# Designing a minibinder for an enterococcal GyrI-like protein

How can a small protein grip a surface that combines an exposed strand edge, aromatic and aliphatic side chains, and scattered charges? It must replace the water it displaces with hydrogen bonds and close packing. That is the problem posed by this site on a GyrI-like small molecule binding domain-containing protein from Enterococcus.

Target sequence: MTFRQIEEVPEAVCTVHRGAYAEFPKAYVAVIQFVENNGYRIKGPFCESYIDGIWNKESEEEWLTEIQLPVEKISG

Starting binder: GPLTLHLNADNIKFAVALLRHAKEIAKESDSEEEVLKEFDEAMDEVEEEAIEIAKEQGKDPDIVKEIWAEMRKGFRKELSELLKKYFKNRQ

The predicted pose of the binder on its target:
Amino acid sequence: MTFRQIEEVPEAVCTVHRGAYAEFPKAYVAVIQFVENNGYRIKGPFCESYIDGIWNKESEEEWLTEIQLPVEKISG
Amino acid sequence: GPLTLHLNADNIKFAVALLRHAKEIAKESDSEEEVLKEFDEAMDEVEEEAIEIAKEQGKDPDIVKEIWAEMRKGFRKELSELLKKYFKNRQ
């Protein structure tokens, strides 16, 4: 009897950043560090969604950006 | 409505790696200027990609340029501060 392993659909790591765009690199550092520290690898493009920002809100505290990184578990 | 960008990960991963490993990079690099040049080149590519995606979506590319200029400024400031510290301390 042959046993075949079926791979699961990969996950995404998501975070929401509120505030100035100059502070956004800290969100990338945190998310990528989380991915690498938990045995995942990034498997596709980064998705950035600018929900509210410089075009529609005067206060930086109201600027809202979401990052989604598609990841997959490293087999081990 | 929201602007959604699907950006190639390689240049952003590179910029993050420079921040995370700035101490080791300073020991292996000739100068802060060399490292910042490579950072700037990677960020130029991200900016060009983001502007093209905005144009394809019918969005104002000047807004995207401003967003990325501010993100890049934040990256660059932190990287430069770390590099100055570690180049000074590498004997």

The 91-residue binder pairs its first strand with the target's strand edge and lays helices 1 and 3 alongside. All structures and binding changes here are computed predictions, not measurements. Each mutant is built on the incumbent, the best design so far, and compared with it. Replacements are always in the binder, and target residues are identified as such.

## 1. I12E, K13E and I67V

In helix 1, Ile12 rests on target Tyr28 and Phe46, and Lys13 on target Ile42. In helix 3, Ile67 meets target Tyr21, Tyr50 and Trp55. Would this mutant outcompete the incumbent?

No, it is predicted to lose badly, with no reliable docking. Placing carboxylates against nonpolar surface is probably costly, and valine may leave a gap.

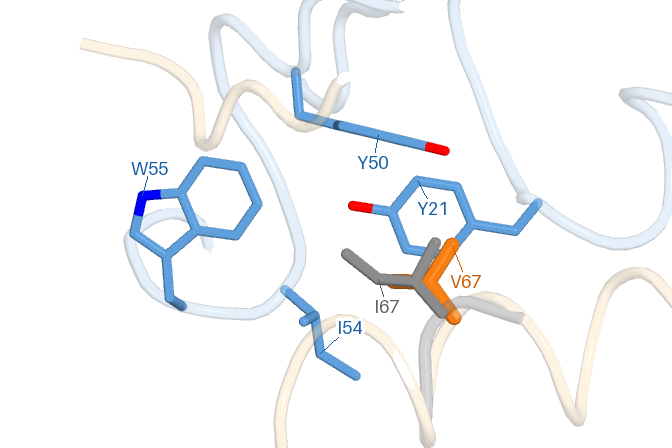
I67V overlaid on the earlier pose near target Tyr21, Tyr50 and Trp55, with the old side chain gray, the new orange and the target blue. In every panel, a dashed line is a polar contact in that particular model; the text follows the consensus of the predictions, so the two can differ.

## 2. L19F, I63V and E70K

Leu19 in helix 1 grazes target Val29, while helix 3's Ile63 and Glu70 lie against target Trp55 and Tyr21, respectively. How is the favorability of binding affected?

It goes down in the prediction. The binder's placement becomes uncertain, so contacts cannot identify the cause.

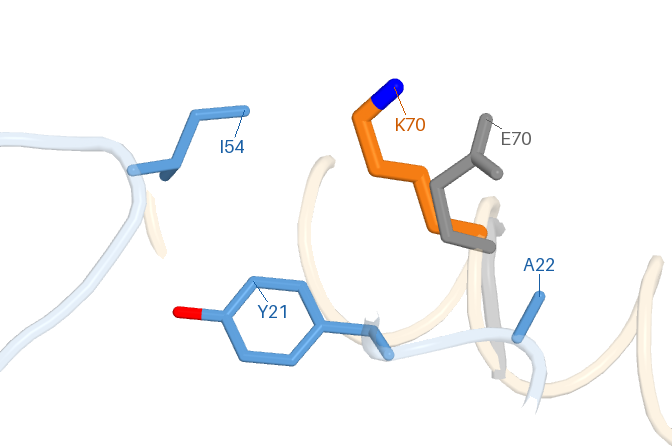
E70K near target Tyr21, Ala22 and Ile54.

## 3. E70R and R90N

Glu70 leans on target Tyr21; Arg90, in a loop, has no lasting target contact. What is the verdict?

Favorable: predicted binding strengthens, and both replacements carry forward. Arg70 keeps the tyrosine contact and adds a salt bridge to target Glu60, the likely benefit. Lysine appeared here in a losing mutant, but its companions prevent a fair comparison.

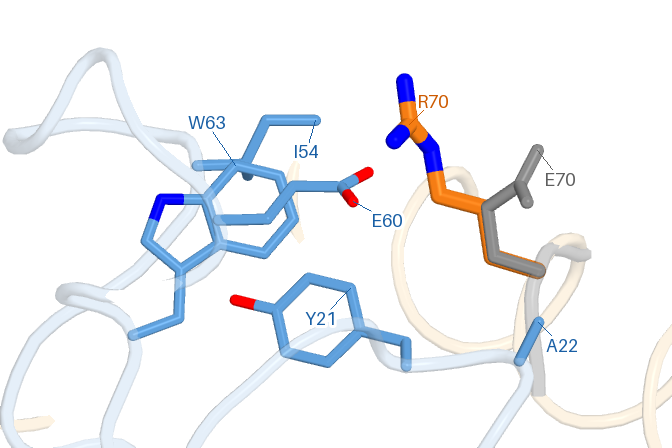
E70R near target Tyr21, Ile54 and Glu60.

## 4. L7F, I12V and L19Q

The strand's Leu7 pairs backbones with target Phe46 and touches target Glu48. Ile12 spans target Tyr28 and Phe46, and Leu19 skims target Pro25 and Val29. Does this mutant hold on differently?

Yes, its modelled hold weakens. Phe7 and Gln19 keep similar contacts, but Val12 no longer reaches the tyrosine, suggesting it is too short. Binder Trp68 also loses its hydrogen bond to target Tyr50.

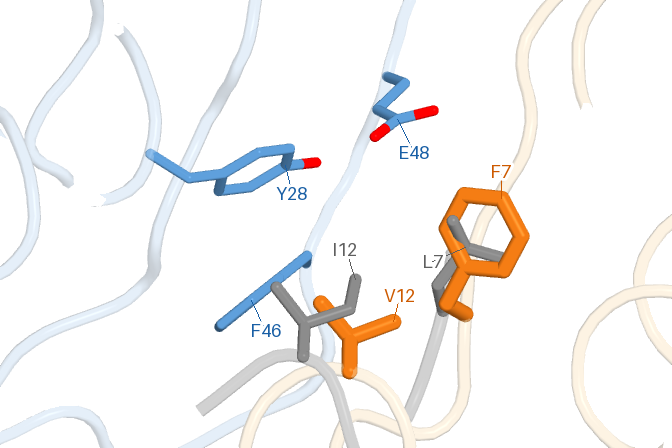
L7F and I12V near target Tyr28, Phe46 and Glu48.

## 5. K13L, M71L and G74L

Lys13 contacts target Ile42 and Phe46. On helix 3, Met71 meets target Tyr21 and Phe24, and Gly74 just brushes target Ala22 and Pro25. Would this mutant beat the incumbent?

No, it is expected to fall far behind, and no dependable complex emerges. Branched leucines may crowd helix 3's face, especially where glycine stood.

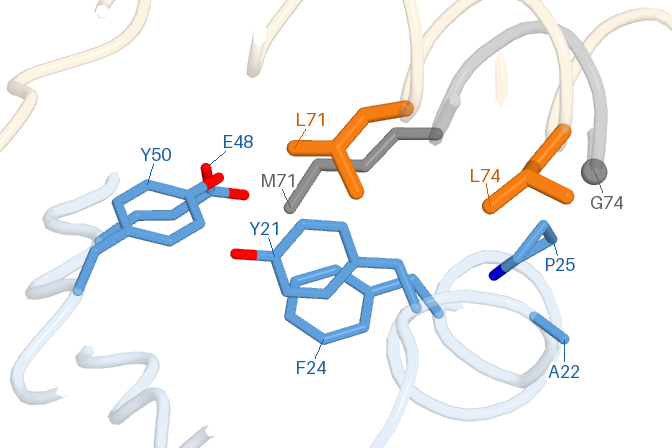
M71L and G74L near target Tyr21, Ala22, Phe24 and Pro25.

## 6. V16Y, I67F and E78K

Helix 1's Val16 nestles among target Tyr28, Val29 and Ile32. Ile67 contacts target Tyr21 and Tyr50, and helix 3's Glu78 grazes target Pro25 and Lys26. What happens to the favorability of binding?

It falls sharply in the model, leaving the docking unresolved. The rings may overfill snug sites, and Lys78 could repel the target's lysine.

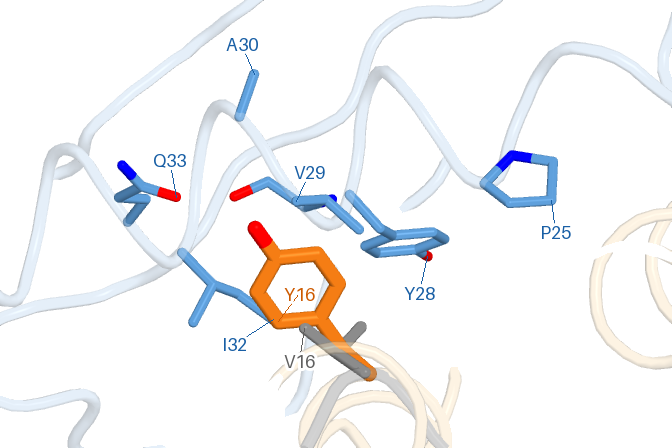
V16Y overlaid on the earlier pose near target Tyr28, Val29 and Ile32.

## 7. A9I and G74L

Ala9 in helix 1 touches target Phe46, and Gly74 lies close to target Ala22 and Pro25. What is the binding verdict?

Unfavorable: predicted binding is much weaker. Yet Ile9 adds target Ile42, and Leu74 presses on target Tyr21, Ala22 and Pro25, although Trp68's hydrogen bond disappears. Both G74L mutants fare badly, suggesting that bulk here wedges the helix out of position.

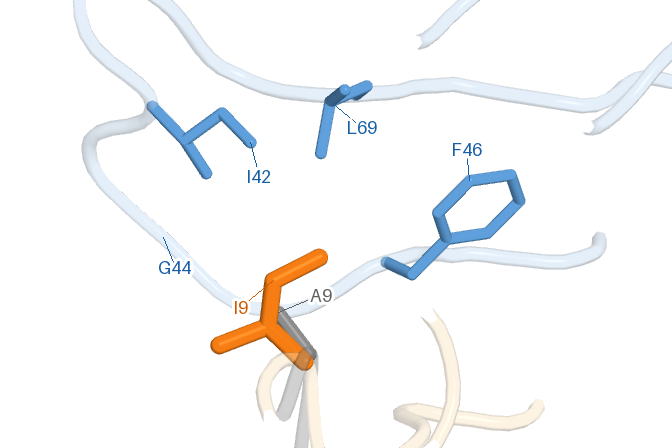
A9I near target Ile42, Gly44 and Phe46.

## 8. H6W, I12M and R72K

The strand's His6 touches target Cys47, Ile12 covers target Tyr28 and Phe46, and Arg72 has no steady target partner. Does the grip change?

Yes, the computed grip improves, and all three replacements are kept. Trp6 spreads across target Pro45, Phe46, Cys47 and Pro70, while Met12 retains both aromatic partners and binder Phe75 gains target Phe24. The broad indole, well suited to stacking on prolines, is the likeliest contributor.

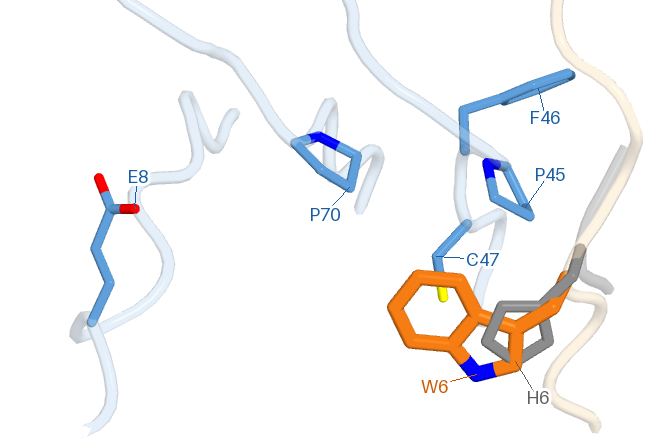
H6W near target Pro45, Phe46, Cys47 and Pro70.

## 9. I63K, E66S and F75L

Along helix 3, Ile63 sits on target Trp55, Glu66 skims target Ile54, and Phe75 covers target Phe24, Pro25 and Tyr28. Would this mutant outcompete the incumbent?

No, it is predicted to lose heavily, without a trustworthy placement. Removing a well-surrounded ring and introducing charge at a nonpolar contact could both hurt.

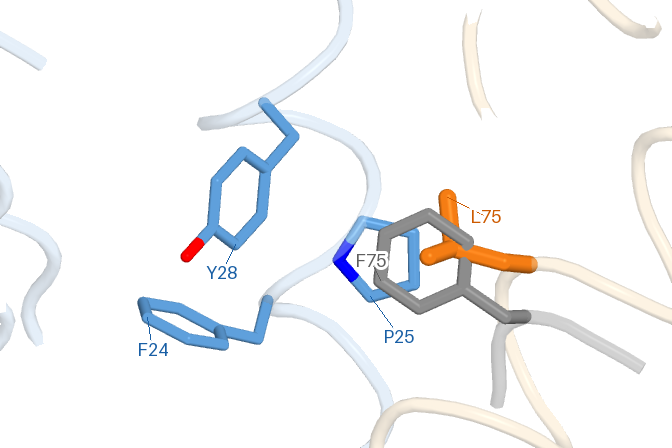
F75L near target Phe24, Pro25 and Tyr28.

## 10. L7F, R70N and E78Q

Leu7 pairs with and rests on target Phe46, Arg70 touches target Tyr21 and bridges to target Glu60, and Glu78 grazes target Pro25. How is binding affected?

It becomes less favorable in the prediction. Short, neutral Asn70 keeps the tyrosine but forfeits the salt bridge, a plausible cause. Phe7 gains target Glu48, while neighboring Trp6 loses target Phe46.

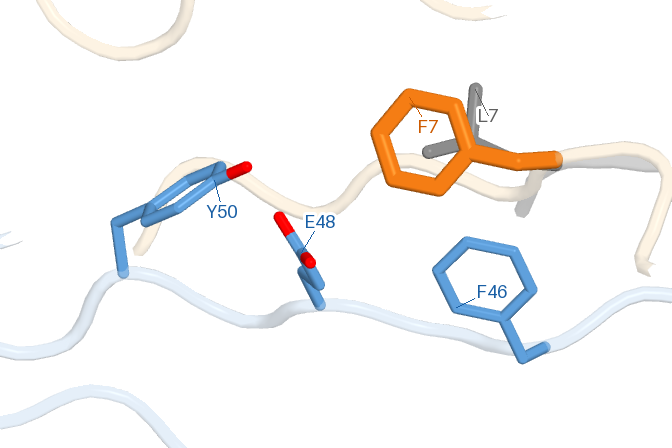
L7F near target Phe46, Glu48 and Tyr50.

## 11. K13L, A22S and P61L

Lys13 lies against target Ile42; binder Ala22 and Pro61 make no persistent target contact. What is the verdict?

Favorable: stronger binding is predicted, and all three join the incumbent. Leu13 reaches both target Ile32 and Ile42, plausibly suiting these greasy neighbors better than lysine. This suggests that mutant 5 suffered from its helix 3 replacements.

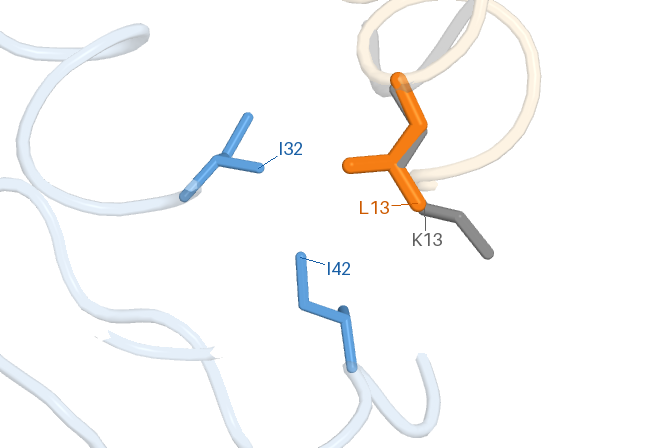
K13L near target Ile32 and Ile42.

## 12. T4I, R20M and A69K

The strand's Thr4 hydrogen-bonds to target Ser49. Helix 1's Arg20 lies over target Val29 and Ile32 and forms a salt bridge with target Glu36. Ala69 lacks a steady target partner. Does this mutant hold on differently?

Yes, its predicted hold slips. Ile4 has no hydroxyl to bond with the serine, Met20 trades the salt bridge for contact with target Gln33, and Trp68 loses its hydrogen bond. These changes cannot be weighed separately here.

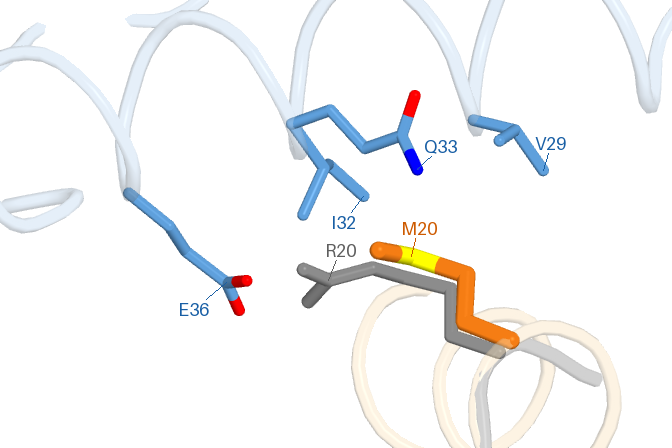
R20M near target Val29, Ile32, Gln33 and Glu36.

## 13. N8F, I63Y and M71I

Asn8, in a loop, brushes target Phe46, Ile63 meets target Trp55, and Met71 meets target Phe24. Would this mutant displace the incumbent?

No, it is expected to lose. Phe8 gains target Pro45, Tyr63 adds target Ile54, and Ile71 adds target Tyr21, so the contacts leave the decline unexplained.

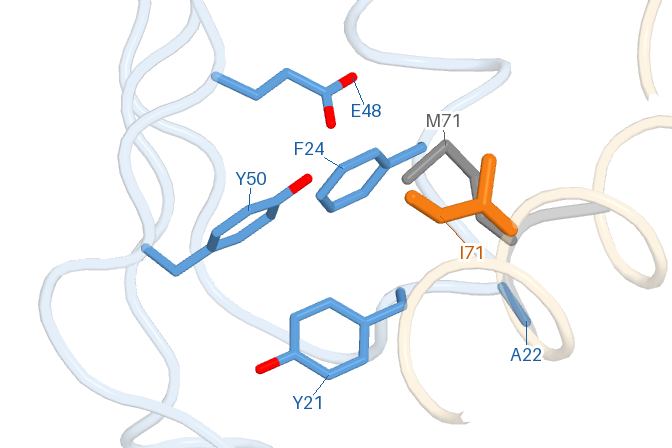
M71I near target Tyr21 and Phe24.

## 14. R20M, E32K and F39L

Arg20 still covers target Val29 and Ile32 and bridges to target Glu36. Helix 2's Glu32 and Phe39 have no lasting target contacts. How does the favorability of binding change?

It goes up in the model, and all three replacements carry forward. Met20 lies across target Val29, Ile32 and Gln33, while Leu19 settles onto target Pro25 and Glu66 onto target Ile54. The salt bridge appears dispensable, pointing toward T4I as mutant 12's liability, though the helix 2 replacements may also help here.

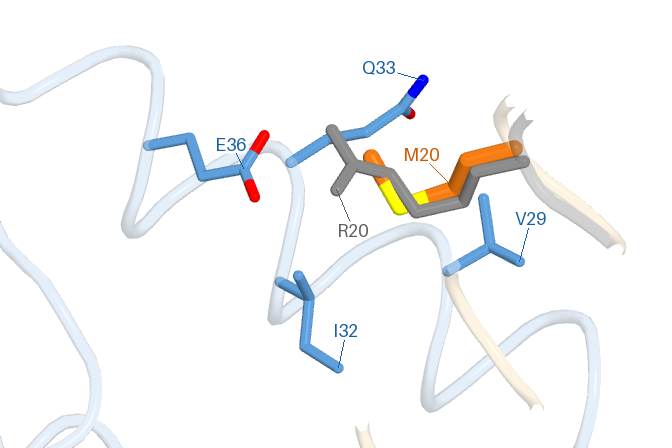
R20M beside target Val29, Ile32, Gln33 and Glu36.

## 15. L7F, L19F and E66K

Leu7 sits against target Phe46, Leu19 against target Pro25 and Val29, and Glu66 against target Ile54. What is the binding verdict?

Unfavorable: computed binding is far weaker. All three keep their partners and Phe7 adds target Glu48, but Trp6 loses target Phe46 and Pro70. As in mutant 10, the ring at position 7 may disturb its neighbor.

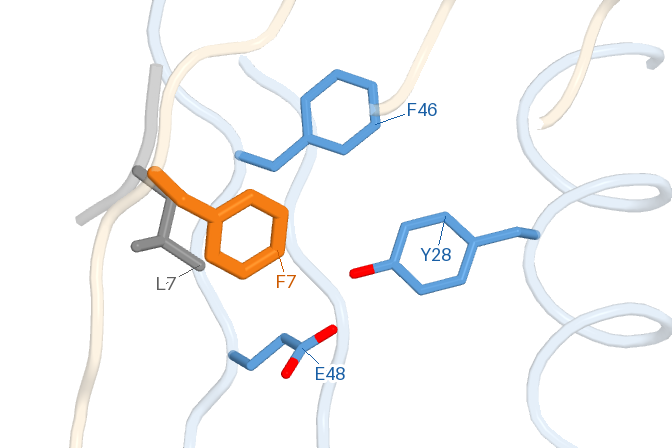
L7F near target Tyr28, Phe46 and Glu48.

## 16. F14L and E78Y

Phe14 has no steady target contact, while Glu78 rests on target Pro25 and forms a salt bridge with target Lys26. Does the binder hold on differently?

Not really; predicted binding is about the same, and the incumbent stays. Tyr78 lies against both target residues, perhaps making up in packing what it loses in charge pairing.

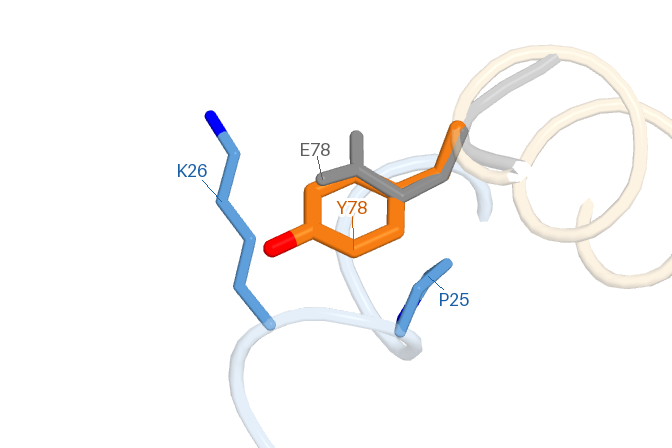
E78Y near target Pro25 and Lys26.

## 17. I25V, K32E and W68F

Ile25 and Lys32 lack persistent target partners; helix 3's Trp68 hydrogen-bonds to target Tyr50. Would this mutant outcompete the incumbent?

Probably not; they look evenly matched in the prediction, so nothing is adopted. Phe68 only skims target Glu48 and Tyr50. Phe75 loses aromatic contacts, while Ala9 and Arg70 gain packing. The lost hydrogen bond seems inessential, so it probably does not explain earlier declines alone.

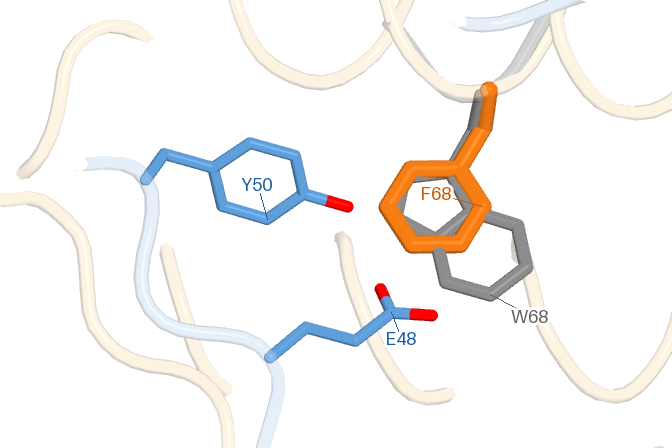
W68F near target Glu48 and Tyr50.

## 18. W6Q and R70H

Trp6 covers target Pro45, Phe46, Cys47 and Pro70, and Arg70 engages target Tyr21 and Glu60. How is the favorability of binding affected?

It drops steeply in the model. Gln6 retains only target Pro45, and His70 only target Tyr21. Losing the broad packing and the salt bridge together probably explains the fall.

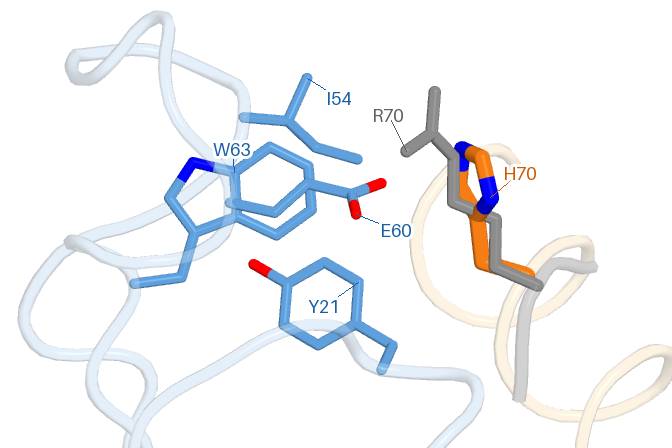
R70H near target Tyr21, Ile54 and Glu60.

## 19. L5Y, N8I and E78I

The strand's Leu5 pairs backbones with target Glu48 and touches target Tyr50. Asn8 grazes target Phe46, and Glu78 engages target Pro25 and Lys26. What is the verdict?

Unfavorable: much weaker binding is predicted. Tyr5 keeps its contacts, Ile8 remains marginal, and Ile78 loses the salt bridge, a loss mutant 16 tolerated. Contacts also fade at binder Thr4, Leu19 and Trp68, hinting that extra bulk shifts the strand.

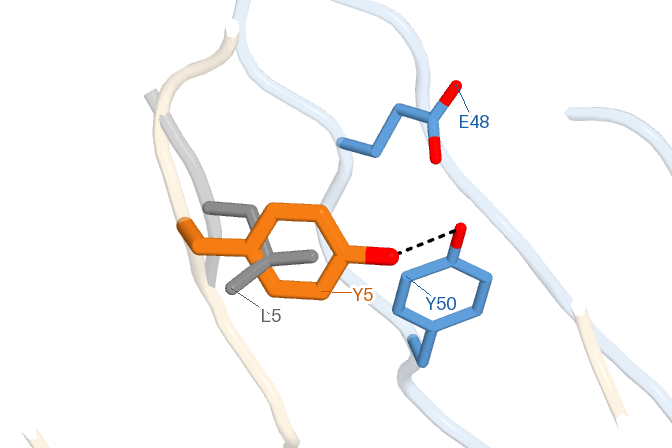
L5Y near target Glu48 and Tyr50.

## What this target wants

The best design is mutant 14, which carries the replacements from mutants 3, 8 and 11. It has a confidently modelled interface and is predicted to bind far better than the start.

Final binder: GPLTLWLNADNMLFAVALLMHSKEIAKESDSKEEVLKELDEAMDEVEEEAIEIAKEQGKDLDIVKEIWARMKKGFRKELSELLKKYFKNNQ

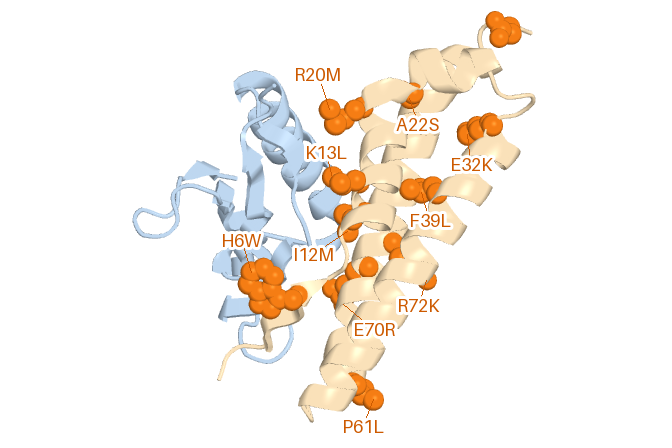
The final complex, with the target pale blue, the binder pale orange and side chains that differ from the start as orange spheres.

The predictions favor a strand whose Leu3, Leu5 and Leu7 pair backbones with target Tyr50, Glu48 and Phe46. Position 4 appears to want a hydroxyl for target Ser49, and position 6 a broad aromatic ring between the target's prolines.

On helix 1, they favor nonaromatic, hydrophobic side chains: Met12, Leu13, Val16, Leu19 and Met20 cover the patch around target Tyr28, Val29, Ile32 and Ile42. On helix 3, they favor keeping Ile63, Ile67, Met71 and Phe75 against the target's aromatics, with a long, positive Arg70 reaching target Glu60. Positions 68 and 78 appear more forgiving.

Since replacements always came in groups, the cautions are inferences. The predictions argue against acids at 12 and 13, shortening 12, bulk at 74, and aromatic rings at 5, 7, 16, 19 or 67. Extra contacts seem to help only when they leave the surrounding fit intact.